Client: A lone tyrosine stands among the glutamates on a helical face of my target, a DUF1311 domain-containing protein from Microbulbifer sp. MKSA007.

The target sequence is: MRFIIAILLSLPTIAYCQQIGDECEGHQIEGNLVCIDGVLKNPCDYATRHETSMCLKIKRDEAEKQLQEAYEAALSLIEDDDGKHKPKSSFVEAQIKWEEFREAMCNYEDNSQHLRFGQGIGMNCIISMANFRTDALKKHAIYLKSLQCGSPECHKFHNW

My starting nanobody is: EVQLQASGGGLVQAGGSLRLSCAASGRPIYLYVFAWFRQAPGKEREFVTAISHDGSSTSYTDSVKGRFTISRDNAKNTVYLEMNSLKPEDTAVYYCATGYAREDLDLSVEENYDYWGQGTQVTVSS

With each chain numbered sequentially, without an antibody scheme, how do they meet?

Consultant: Every structure and effect here is a computed prediction, with no laboratory measurement behind it. In the binder's CDR1 loop, Tyr30 and Leu31 flank that tyrosine, target Tyr71, while Arg27 pairs with target Glu103. His53 in CDR2 rests on target Val92. In CDR3, Tyr100 lies against target Ile96, Arg102 pairs with target Glu100, and the binder's Glu103 and Asp104 form salt bridges with target Lys86.

Client: What does p.Tyr100Leu in CDR3 do?

Consultant: It is expected to help, and this variant becomes the parent sequence, the best so far and the basis for further mutations. Leucine leaves target Ile96 to lie against Glu99 and Glu100. Binder Tyr32 gains a hydrogen bond to target Glu103, and binder Arg27 bridges to target Glu64, although it nears target Arg102. The bridges to target Lys86 disappear, as does a like-charge approach to target Lys97. The smaller side chain may let the loops settle differently.

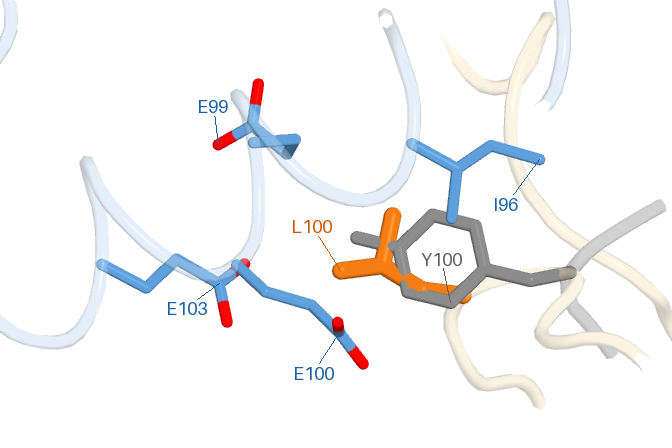
The p.Tyr100Leu mutation, with the old side chain gray, the new one orange, and target Ile96, Glu99, Glu100 and Glu103 blue. Here and below, any dashes link polar atoms that lie close in one sampled model; a bond that most other predictions lack is treated as absent in the text.

Client: And p.Tyr30Phe in CDR1?

Consultant: The predicted effect is strongly negative. The tyrosine rests against target Gln68 and Tyr71, whereas the variant cannot be placed reliably. Only a hydroxyl is removed, and the contacts do not explain why that matters so much.

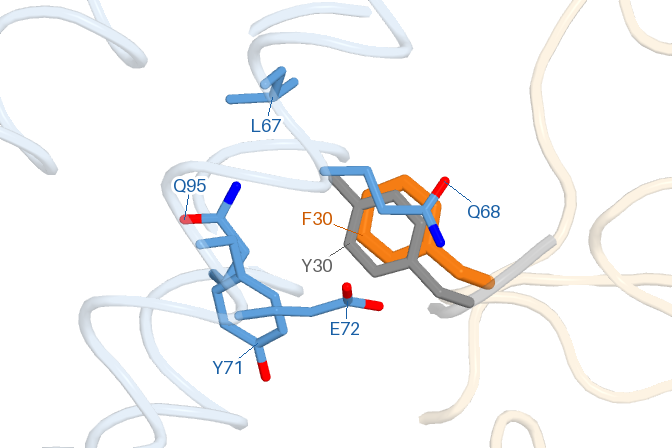
The p.Tyr30Phe site with target Gln68, Tyr71 and Gln95.

Client: How does p.Arg102Asn in CDR3 fare?

Consultant: It is expected to hurt badly. Arginine lies along target Glu100 and forms a salt bridge with it; with asparagine, no dependable complex emerges. A short, neutral amide probably cannot replace that charge pairing.

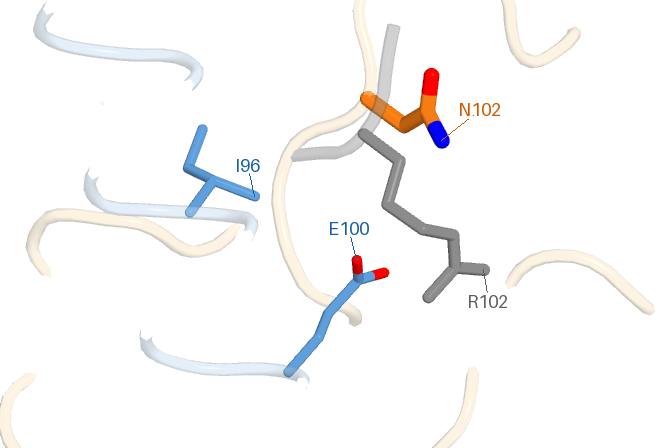
The p.Arg102Asn variant overlaid on the parent pose, beside target Ile96 and Glu100.

Client: What about p.Tyr115Asn, at the end of CDR3?

Consultant: The predicted effect is neutral, so the parent sequence stays. Tyrosine only grazes target Glu103 and asparagine makes no lasting contact, suggesting that the ring contributes little.

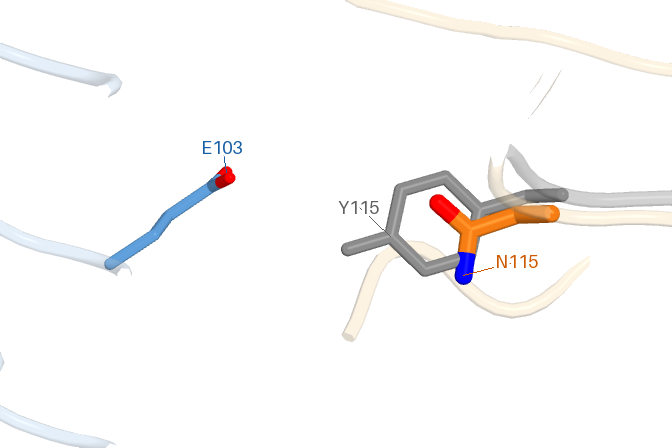
The p.Tyr115Asn site with target Glu103.

Client: Suppose the step is p.Tyr32Lys in CDR1.

Consultant: That is expected to hurt considerably. Tyrosine hydrogen-bonds to target Glu103, while the lysine variant has no trustworthy placement. An opposite charge looks attractive here, but the rigid ring may position its hydroxyl in a way flexible lysine cannot imitate.

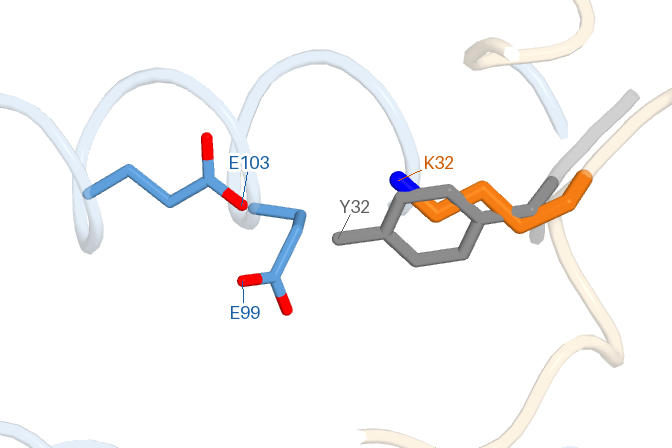
A view of p.Tyr32Lys with target Glu99 and Glu103.

Client: What comes of p.Ala101Val in CDR3?

Consultant: A large negative effect is predicted. Alanine just brushes target Ile96, and with valine the docking becomes uncertain. So slight a contact explains little, though a branched side chain might crowd the loop.

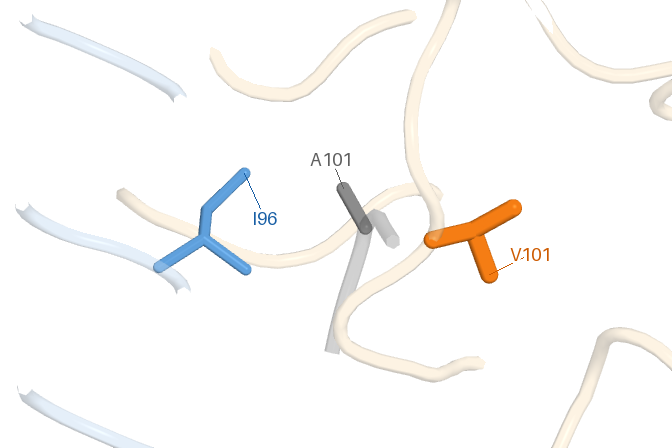
The p.Ala101Val site beside target Ile96.

Client: And p.Leu100Asp next door?

Consultant: Its predicted effect is sharply negative. Leucine sits against target Glu99 and Glu100, and the aspartate variant finds no convincing fit. A carboxylate beside those glutamates would probably be repelled.

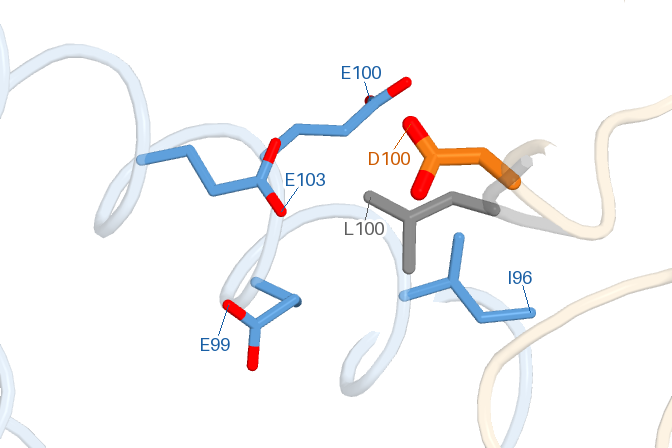
The p.Leu100Asp variant overlaid on the parent pose, with target Ile96, Glu99, Glu100 and Glu103.

Client: How about p.Tyr115Arg?

Consultant: Essentially no change is expected. Tyrosine's faint touch on target Glu103 gives way to no persistent contact, despite arginine's complementary charge. Like asparagine, it suggests that this position is peripheral.

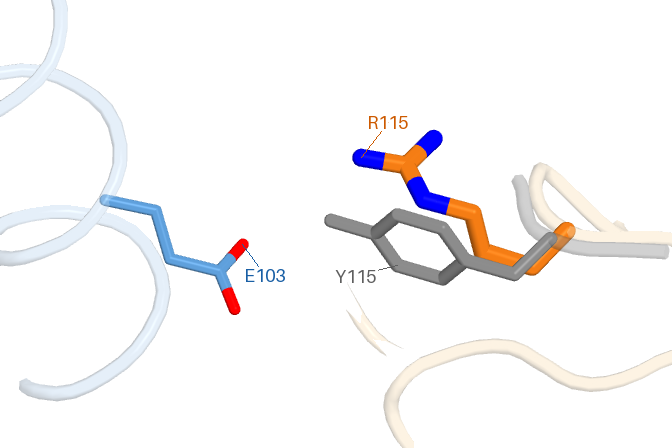
A view of p.Tyr115Arg with target Glu103.

Client: What happens with p.Leu31Arg in CDR1?

Consultant: This mutation is expected to hurt greatly. Leucine nestles among target Tyr71, Gln95, Ile96 and Glu99; with arginine, the arrangement of the complex is unresolved. The niche probably suits a compact hydrophobic group better than a long, charged one.

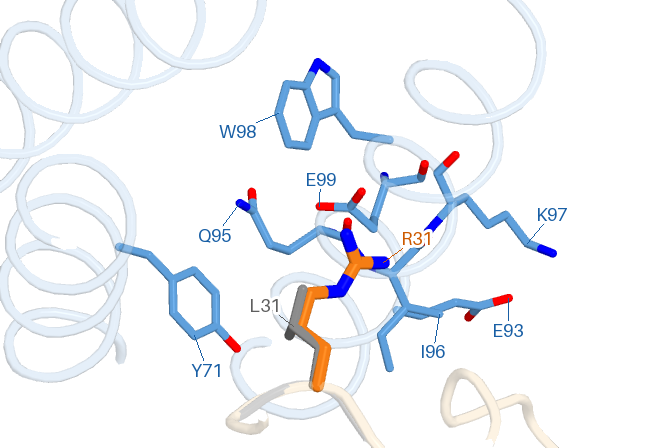
The p.Leu31Arg variant overlaid on the parent pose, among target Tyr71, Gln95, Ile96 and Glu99.

Client: And p.Glu103Asn in the binder's CDR3?

Consultant: The predicted effect is neutral, and it is not carried forward. The glutamate lies against target Glu93, like charge against like, whereas asparagine hydrogen-bonds to it. That looks more comfortable, so the contacts leave the lack of gain unexplained.

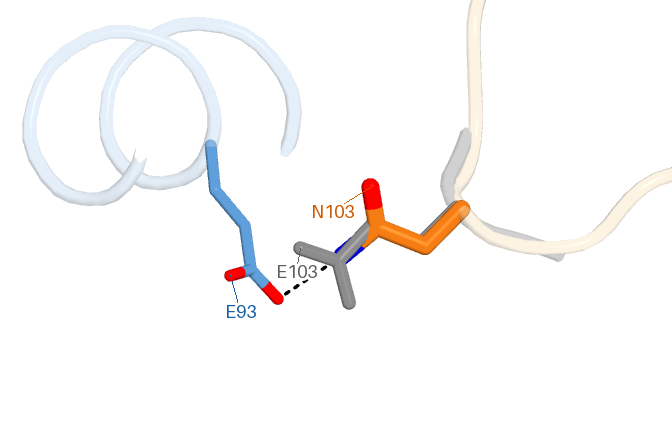
The binder's p.Glu103Asn site with target Glu93.

Client: What does p.Pro28Arg in CDR1 bring?

Consultant: The predicted effect is positive, and it joins p.Tyr100Leu in the parent sequence. Proline touches target Glu64; arginine keeps that contact and extends to lie against Gln68 and hydrogen-bond with it. The added reach plausibly outweighs the loss of binder Arg27's salt bridge to target Glu64.

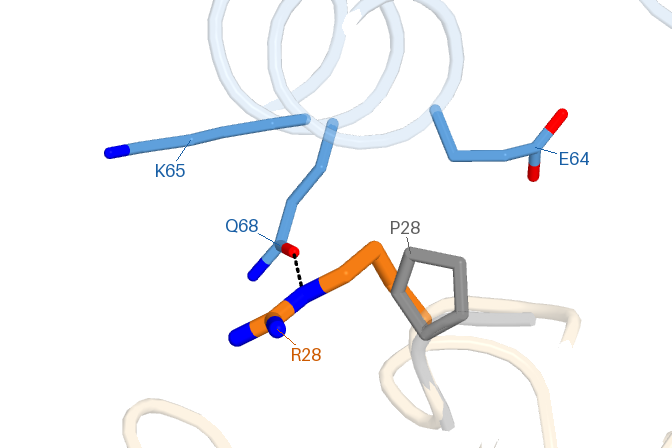
A view of p.Pro28Arg with target Glu64, Lys65 and Gln68.

Client: On that parent sequence, how is p.Arg102Lys?

Consultant: It is expected neither to help nor to hurt, so arginine stays. Lysine preserves both the packing and the salt bridge with target Glu100. Taken with the asparagine result, this suggests that a long, positive side chain is what counts.

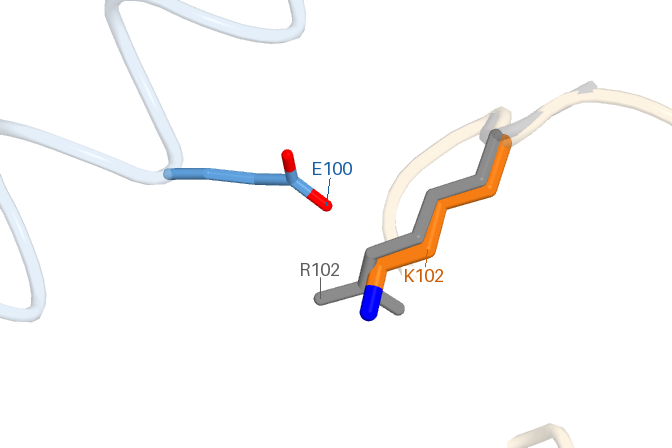
The binder's p.Arg102Lys site with target Glu100.

Client: What does p.Tyr30Phe do in this background?

Consultant: This time the predicted effect is neutral, and tyrosine is retained. Either ring rests on target Gln68 and Tyr71. The parent sequences in the two steps differ only by p.Pro28Arg, so perhaps that arginine steadies CDR1 enough to make the hydroxyl dispensable.

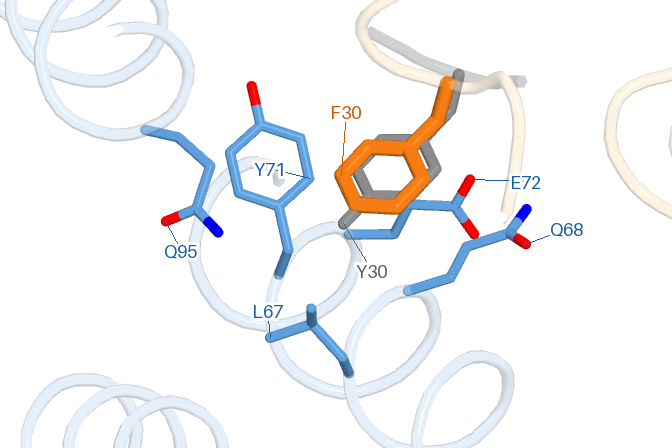
A view of p.Tyr30Phe with target Leu67, Gln68, Tyr71 and Gln95.

Client: And p.Arg27Phe in the same loop?

Consultant: It is expected to hurt severely. Arginine now bridges to target Glu99 and leans on Ile126, despite target Arg102 nearby. The phenylalanine variant has no reliable pose, which suggests that the salt bridge is worth more than relief from the like charge.

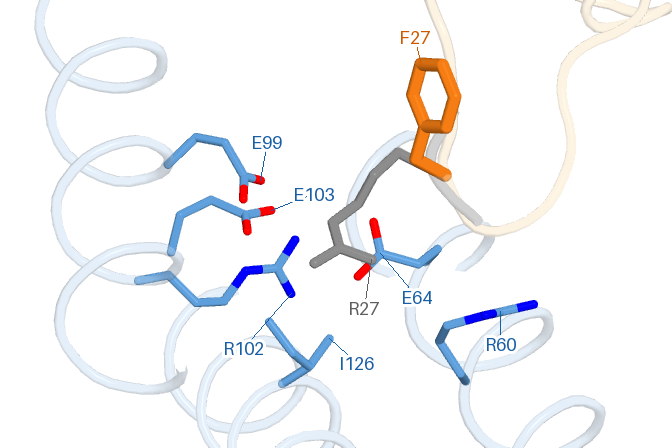
The p.Arg27Phe variant overlaid on the parent pose, near target Glu99, Arg102 and Ile126.

Client: Back in CDR3, what of p.Leu100Phe?

Consultant: The predicted effect is strongly negative. The ring keeps leucine's contacts with target Glu99 and Glu100 and adds Ile96. However, binder Arg102 stops packing against target Glu100 and approaches the positive target Lys97, so the extra bulk may disturb its neighbour.

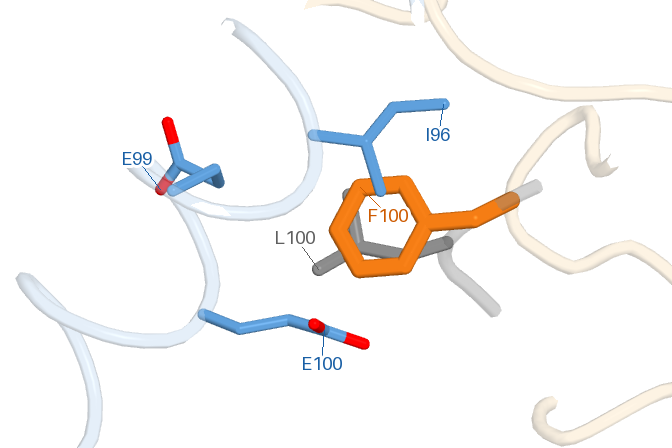
The p.Leu100Phe site with target Ile96, Glu99 and Glu100.

Client: How does p.Leu31Ile in CDR1 compare?

Consultant: It is expected to hurt a great deal. Both isomers touch target Gln95, Ile96 and Glu99, and binder Tyr30 even gains a hydrogen bond to target Gln95. The contacts do not account for the loss; branching nearer the backbone may fit poorly.

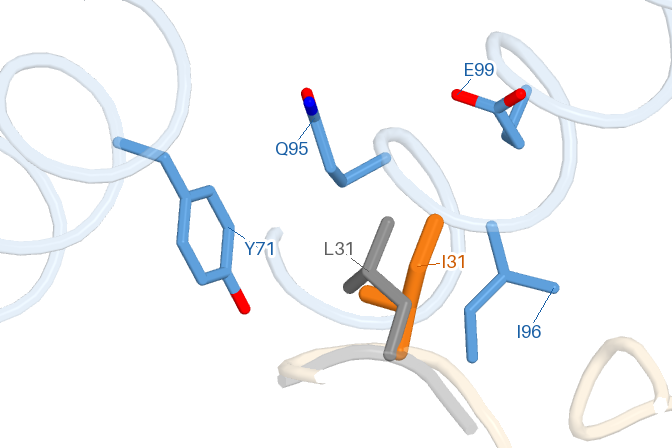
A view of p.Leu31Ile with target Tyr71, Gln95, Ile96 and Glu99.

Client: What about p.Asp114Ala, near the end of CDR3?

Consultant: This step is expected to help, and the mutation enters the parent sequence. Neither side chain keeps contact with the target, so the interface offers no direct explanation. Removing a negative charge near an acidic surface, or altering the loop's shape, might contribute.

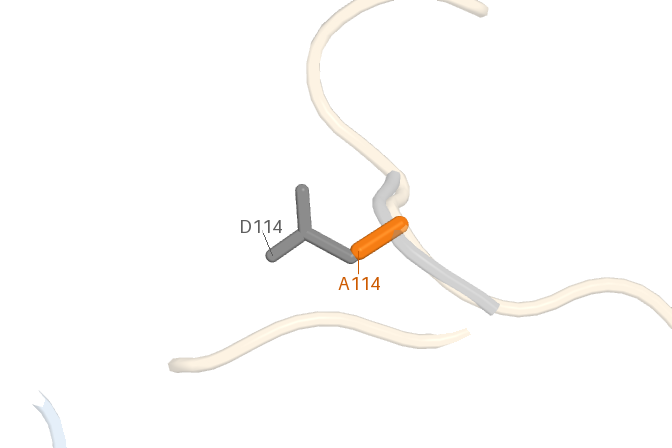
The p.Asp114Ala site, with no target residue close enough to draw.

Client: And p.Leu100Tyr, restoring the starting residue?

Consultant: A strongly negative effect is predicted, so leucine stays. Tyrosine adds target Ile96 to the contacts with Glu99 and Glu100, and binder Glu103 regains its bridge to target Lys86. But binder Arg27 leaves target Glu99 and Ile126 for target Glu103, to which binder Tyr32 loses its hydrogen bond. As with phenylalanine, a ring here seems to gain local contact at other residues' expense.

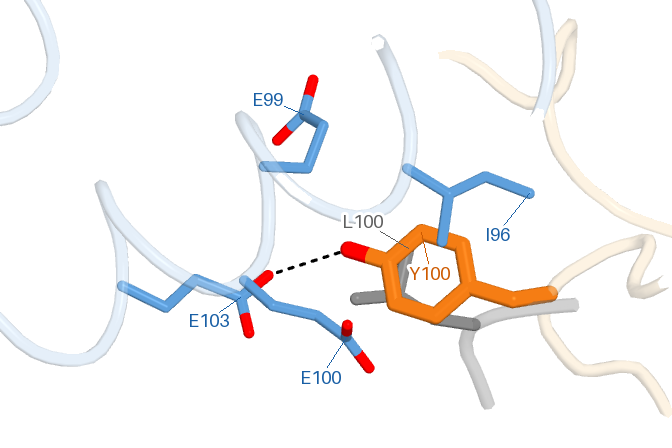
The p.Leu100Tyr site with target Ile96, Glu99, Glu100 and Glu103.

Client: Which design comes out best?

Consultant: The one carrying p.Pro28Arg/p.Tyr100Leu/p.Asp114Ala. It is predicted to be far better than the start, with moderate confidence in its interface.

Its sequence is: EVQLQASGGGLVQAGGSLRLSCAASGRRIYLYVFAWFRQAPGKEREFVTAISHDGSSTSYTDSVKGRFTISRDNAKNTVYLEMNSLKPEDTAVYYCATGLAREDLDLSVEENYAYWGQGTQVTVSS

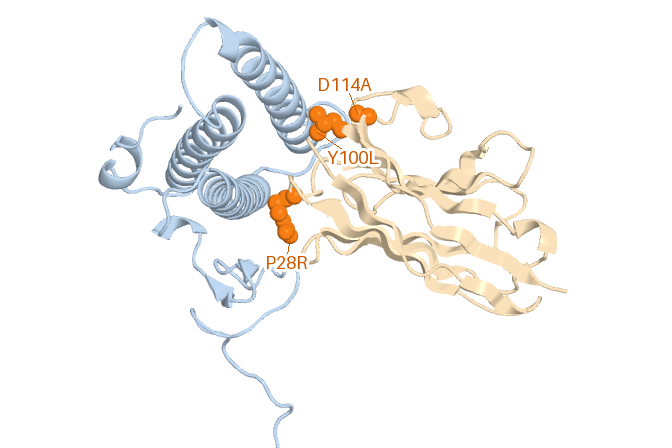
The whole final complex, target pale blue and binder pale orange, with the side chains of p.Pro28Arg/p.Tyr100Leu/p.Asp114Ala as orange spheres.

Client: So what does this target want from a binder?

Consultant: The predictions favor an interface carried by CDR1 and part of CDR3. In CDR1, that means leucine at 31 against target Tyr71, Gln95 and Ile96, and an aromatic ring at 30, where tyrosine is the safer choice. Around them, binder Arg27 pairs with target Glu99, binder Arg28 reaches target Gln68, and binder Tyr32 hydrogen-bonds to target Glu103. In CDR3, they favor leucine at 100, arginine or lysine at 102 for target Glu100, and alanine over aspartate at 114. Binder positions 103 and 115 tolerate the substitutions tried.

They argue against aromatic rings or aspartate at binder position 100, isoleucine at 31, valine at 101, and giving up the positive side chains at 27 or 102. Acidic as this surface is, they also disfavor arginine at 31 and lysine at 32, where shape appears to matter more than complementary charge.